A binder to this site on a DUF3237 domain-containing protein from Pseudomonadota faces a mixed chemical problem. Acidic and basic side chains lie close together, among loops that expose both backbone and small nonpolar patches. Any polar group that the binder covers gives up water and needs a partner in return.

The target sequence is: MAQDPGMRGEKIYECDLALTGVTDYGVSMDDILAGKQAVPLQGARFDLHIDGPCQGRLSGRQHGVDYLRMRADGRIDLDLHVIVDTDDGHRIALSGDGQAALRNGEPVVDIFANIRLTTASKEYAWVNQLQIWSVGAGDLATRRIRVTAYMQ

The starting design, a helical minibinder of 82 residues, is: SDEDREKALERFEEEEYTLRQAFFYAYLAARVRGRSEEEAFEFAEEAVREYAEEQGDDDAEEVLEELEEAREDGSLSELRRQ

Co-folded model of the target and the binder:
């Protein structure tokens, strides 16, 4: 393990996830982004289905859903429920909460999330007690999400 | 605008976008800036042609024909997923 974690701590993994599906609940994400519709007072909800590889100290594939809420003031709350299938055959539950911010004039969001990992696997028991944060970006044009997770 | 197009081209090069990816980036950037669907499509076409020329990529018109066909038959979102 690294002895000098730097400002962000020790890197655990990097992910390159595809957005494989979007469910809205009556408010189109495109209409909000184009300014055709304001975010309603109760918020705009989207289920973002995601799937893709991760690599690092935890290598495998992540798949699941971000139960995303856009607030009436335009802030974006993340609510991640993801399965990590490790390359060596173990499953880790990933839950996360966080924020995203749309870049000015670009179809890209910056992502900041707290992550919690849970597994009964002995090989990965070390993940159960980690304090993890994840940072990266979601590219709305390519439907790709690239994040890096760090422990402290 | 010319500034918007230059910024998009910088992104295309930095991210090494395919022509299709470049199109969707430019299209969506124009839409988030408030341009109509038609204006965004035209902006994206111009950006892709310029990017293809800079890269020496002869496929621009073939890619744009696919995108125009997808626009006309309502499959543009499906094509973006590919």

All structures and binding outcomes here are computed predictions, not measurements. Each trial alters the running best, initially the starting design, and is compared with it.

## Trial 1: R11H and R33Q

With R11H and R33Q, the predicted hold on the target is far looser. Binder R11, in the first helix, forms a salt bridge with target D139 despite lying near the like-charged R103. Binder R33, in the second helix, rests against target G105 and hydrogen-bonds to its backbone. Both replacements are shorter and largely uncharged, but the variant has no reliable placement, and either could be responsible.

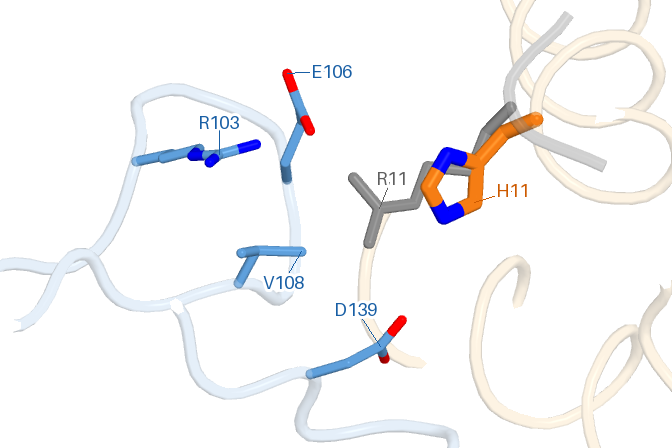
R11H near target R103, E106, V108 and D139, with the old side chain gray, the new one orange and target residues blue. Each close-up shows one of several predicted models, with close polar atoms joined by dashes; the text goes by what most predictions agree on, which may be fewer bonds.

## Trial 2: R11M

R11M is a heavy loser for predicted binding. Methionine retains much of arginine's length but cannot pair with target D139, and the model finds no dependable arrangement. The salt bridge apparently outweighs any repulsion from target R103.

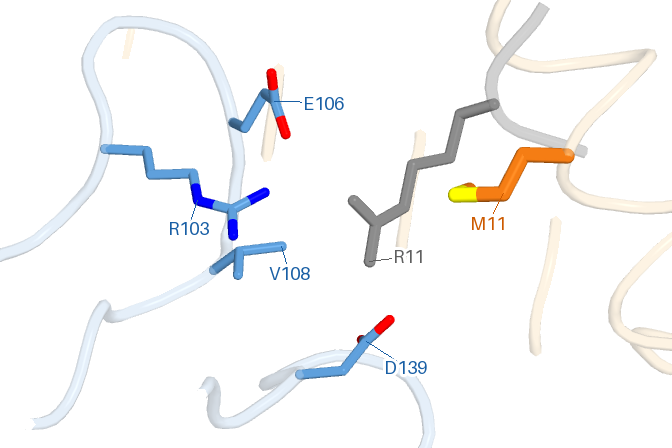
R11M with target R103, E106, V108 and D139.

## Trial 3: Y17M

With Y17M applied, binding is expected to be reduced. Binder Y17, in the loop between the first two helices, hydrogen-bonds to target D139 and lies against T142. Methionine has neither the hydroxyl nor the flat ring, and losing one or both may explain why the variant's position is uncertain.

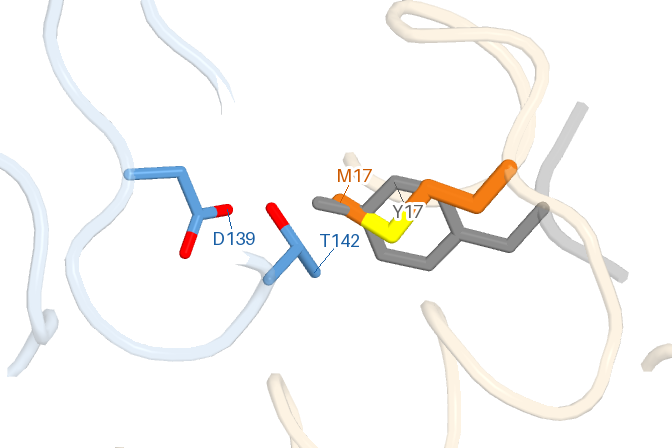
Y17M with target D139 and T142.

## Trial 4: E15A and R33E

E15A and R33E send predicted binding sharply downward. Alanine cannot maintain the salt bridge from binder E15, in the first helix, to target R146. Glutamate at 33 cannot donate a hydrogen bond to the backbone of target G105 as arginine can. No trustworthy complex emerges, and the two effects cannot be separated.

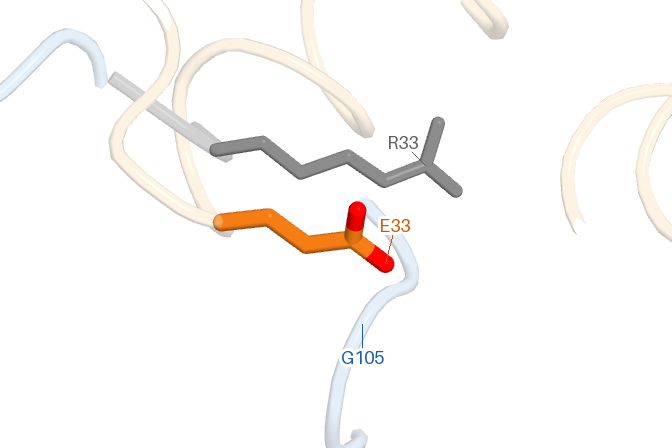
R33E with target G105.

## Trial 5: Q21M and R33V

For Q21M with R33V, computed binding is much lower. Binder Q21, in the second helix, sits against target T142. Methionine removes its polar tip, while valine removes the reach and hydrogen bonding of R33 toward target G105. The variant cannot be placed reliably, and neither change is isolated.

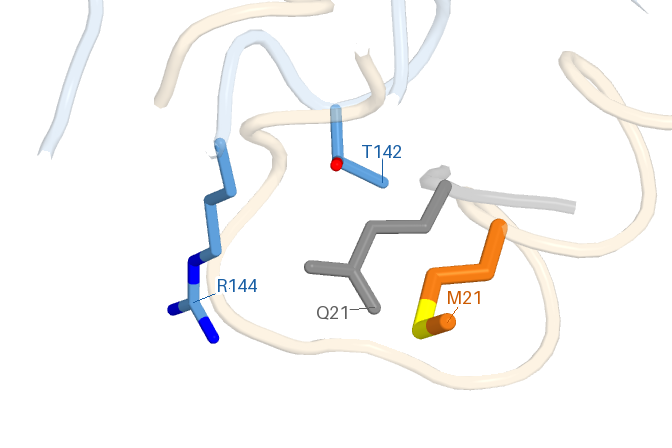
Q21M near target T142 and R144, with the variant laid onto the earlier design's pose.

## Trial 6: Q21N

Q21N registers a large drop in predicted affinity. Asparagine keeps the amide but is one methylene shorter, so it may no longer reach target T142 properly. This suggests that length matters here, although the variant's geometry is too uncertain to confirm it.

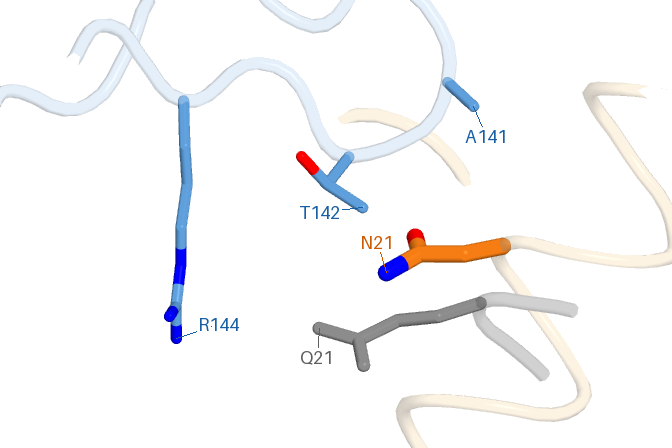
Q21N near target A141, T142 and R144, with the variant laid onto the earlier design's pose.

## Trial 7: R11Y

Judged against the running best, R11Y has a looser predicted hold, though the loss is smaller than with methionine. Tyrosine can donate a hydrogen bond but offers target D139 no positive charge. Again no convincing placement appears, and the common feature of the replacements at 11 is the loss of arginine's charged group.

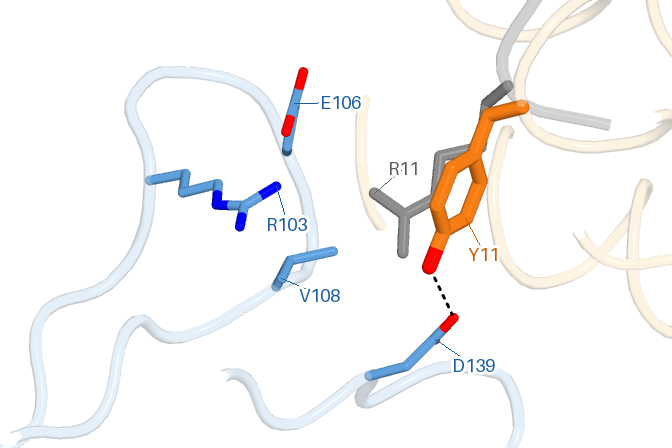
R11Y with target R103, E106, V108 and D139.

## Trial 8: R33T and R80G

R33T with R80G loses ground in predicted binding. Binder T33 still touches target G105, but without the hydrogen bond. Binder R80, in the fifth helix, hydrogen-bonds to the backbone of target L140 near the like-charged R143, whereas glycine makes no lasting contact and may destabilize the helix.

Elsewhere, binder L28 trades target A141 for L33, while binder V32 and S77 meet target L102 and D30, respectively. These gains seem insufficient to offset the losses.

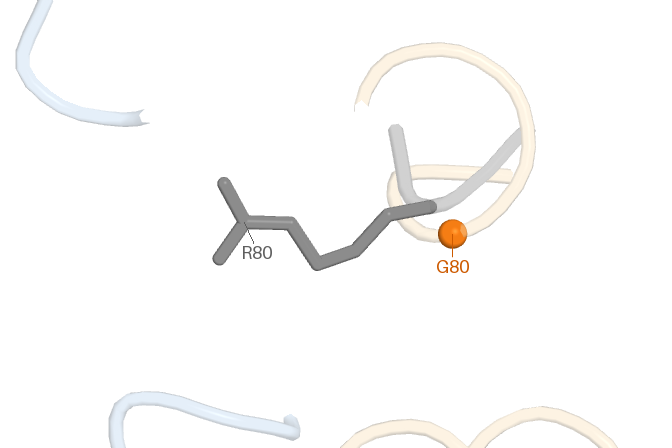
R80G, with the old binder laid onto the new pose and no target residue close enough to draw.

## Trial 9: Y25F and L28V

With Y25F and L28V applied to the second helix, predicted binding is about the same. Binder F25 loses tyrosine's hydrogen bond to target E106 and its contact with A141, but lies against E106, P107, V108 and D139. Binder V28 preserves leucine's contacts with target P107 and A141.

New backbone hydrogen bonds link binder E15 with target R144 and binder R80 with target A141, perhaps compensating for the missing hydroxyl. The starting design remains the running best.

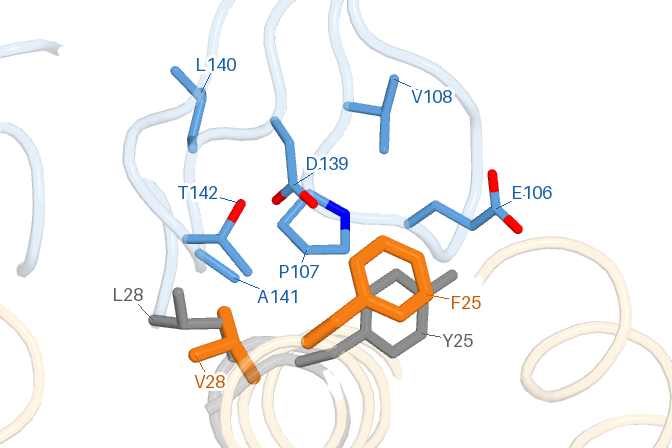
Y25F and L28V with target E106, P107, V108, D139, L140, A141 and T142.

## Trial 10: Q21E

Q21E moves predicted binding upward and is carried forward. Binder E21 rests on target T142 just as glutamine does, so that contact does not explain the gain. Glutamate preserves the length that asparagine lacks and adds a negative charge near target R144, making electrostatic attraction a plausible cause.

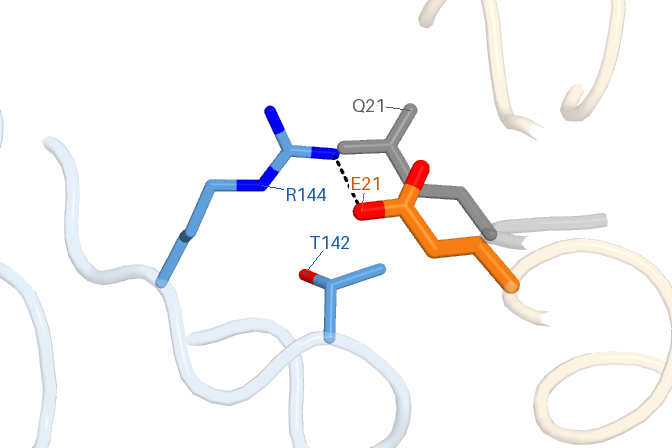
Q21E with target T142 and R144.

## Trial 11: R80N

For R80N, modelled binding is lower. In the running best, binder R80 forms a salt bridge with target D30 as well as its hydrogen bond to the L140 backbone. Asparagine exchanges both for a hydrogen bond to the backbone of target A141. Relief from repulsion by target R143 apparently does not repay that exchange in this setting.

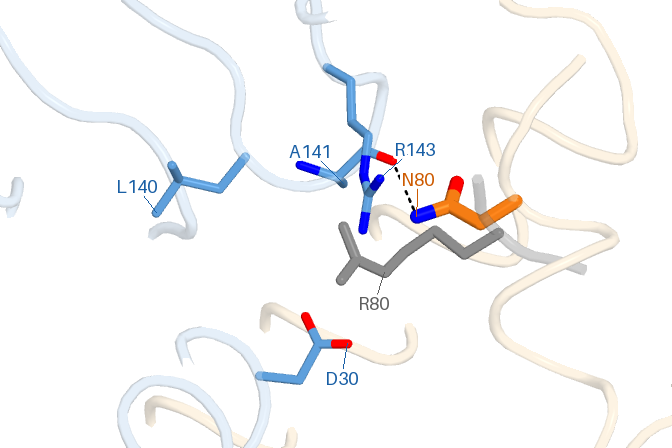
R80N with target D30, L140, A141 and R143.

## Trial 12: Y25F and S77A

Y25F with S77A registers a fall in predicted affinity. Binder F25 contacts target E106, P107, V108 and A141 but again lacks the hydrogen bond to E106. In the fifth helix, binder S77 hydrogen-bonds to target D30, which alanine only grazes. Binder A29 also loses its packing against target P107.

The earlier tolerance of Y25F points toward S77A, but its companion change and background differ, so the attribution is tentative.

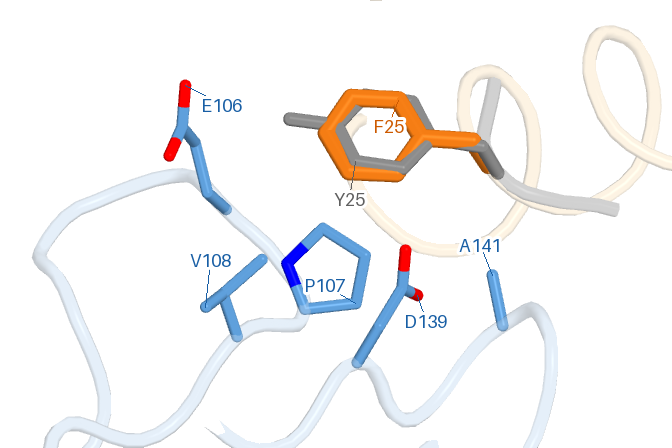
Y25F with target E106, P107, V108, D139 and A141.

## Trial 13: V32L and S77M

V32L and S77M give a far firmer predicted hold, and both are carried forward. In the second helix, binder V32 touches target G105 and E106, whereas the longer leucine reaches L102, E106 and P107. Binder M77 replaces serine's hydrogen bond to target D30 with packing against that residue.

Binder L28 shifts from target A141 to L33, binder A29 eases away from target P107, and binder R81 escapes a close like-charge approach to target R143. Greater burial of nonpolar surface is a reasonable explanation, though neither change can claim it alone.

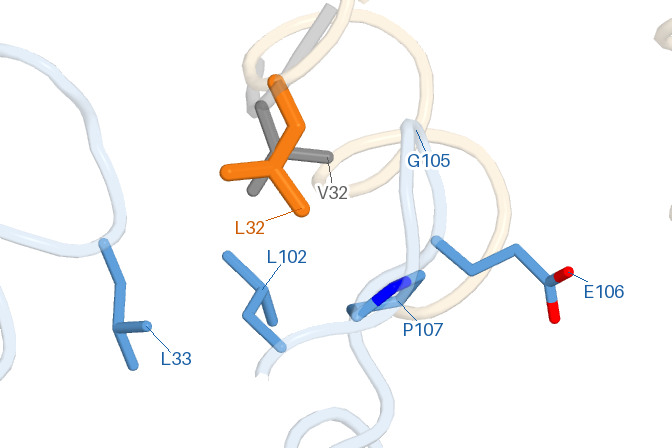
V32L with target L33, L102, G105, E106 and P107.

## Trial 14: A29S and R80N

A29S with R80N is a winner for predicted binding, and both join the running best. Binder S29, in the second helix, only brushes the target loop from G105 to P107, much as alanine does. Binder N80 again gives up arginine's bonds to target D30 and L140, but now hydrogen-bonds to both the A141 backbone and R143.

Binder Y25 gains packing against target E106, and binder L32 against G105, although binder E15 approaches the like-charged target D139. The contrast with R80N alone could reflect S29, the larger residues now at 32 and 77, or both.

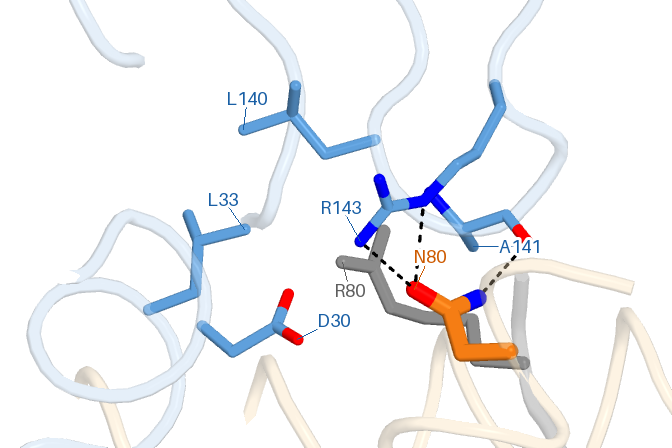
R80N with target D30, L33, L140, A141 and R143.

## Trial 15: E53R and E65A

With E53R and E65A applied, binding is expected to be roughly maintained. These binder positions lie in the third and fourth helices and have no sustained target contact before or after, which probably explains the indifference to their charge. Neither change is kept.

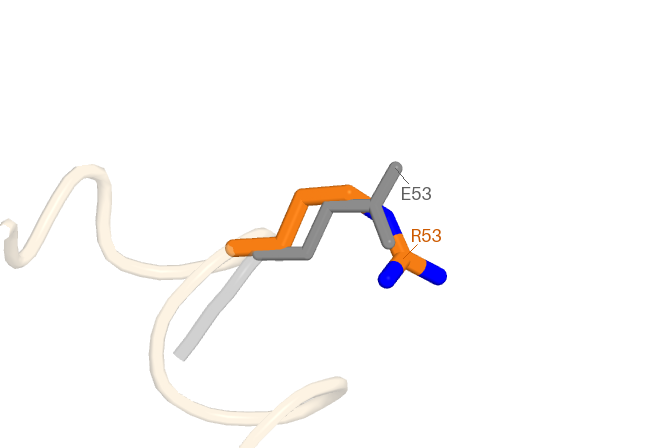
E53R, with no target residue close enough to draw.

## Trial 16: E15A and R31Y

E15A and R31Y send predicted binding steeply downward. Binder A15 leaves the interface, avoiding target D139 but forfeiting the salt bridge to R146. Binder Y31, in the second helix, still lies against target A34 but lacks arginine's hydrogen bond to its backbone. Binder L28 also moves from target L33 to L140. Both variants containing E15A fare much worse, which implicates the salt bridge without isolating it.

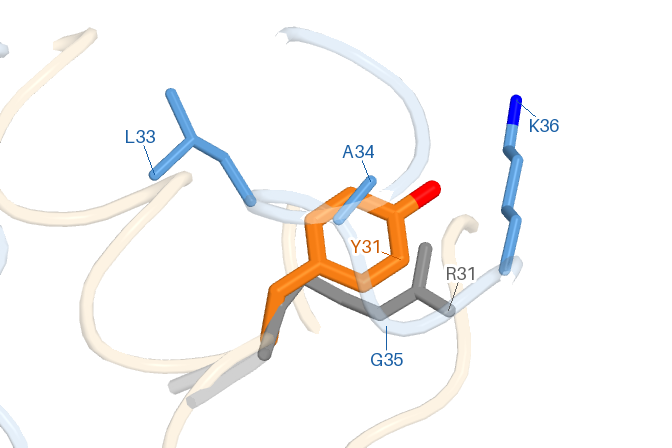
R31Y with target L33, A34, G35 and K36.

## What the predictions favor

The best design overall comes from trial 14 and carries Q21E, A29S, V32L, S77M and R80N. Its predicted binding is far better than that of the start, and its interface is modelled with confidence.

Its sequence is: SDEDREKALERFEEEEYTLREAFFYAYLSARLRGRSEEEAFEFAEEAVREYAEEQGDDDAEEVLEELEEAREDGSLMELNRQ

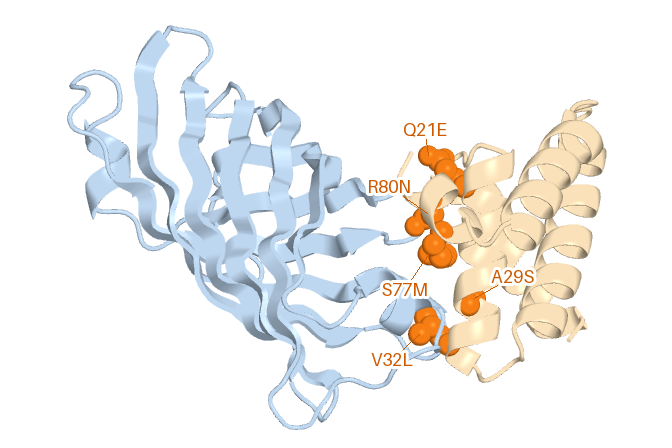
The whole final complex, with the target pale blue, the binder pale orange and side chains that differ from the start as orange spheres.

The predictions favor complementary charges along the target stretch from D139 to R146. Binder R11 and Y17 engage D139, binder E15 pairs with R146, and binder E21 forms a salt bridge with R144 in the final model. Single changes support arginine at 11, tyrosine at 17 and glutamate at 21, while the evidence for E15 comes from paired changes.

The second helix suits aromatic and aliphatic side chains, with binder F24, Y25, L28 and L32 together covering target L33, L102, P107 and A141. Binder R31 adds a hydrogen bond to the target A34 backbone. In the fifth helix, the favored combination places M77 against target D30, N80 toward A141 and R143, and R81 in a salt bridge with D30, although the benefit of N80 depends on its setting.

The predictions argue against removing the charge at 11, replacing the ring at 17 or shortening residue 21. They also suggest caution in replacing E15, R31 or R33, or in stripping a polar contact without supplying another interaction in its place.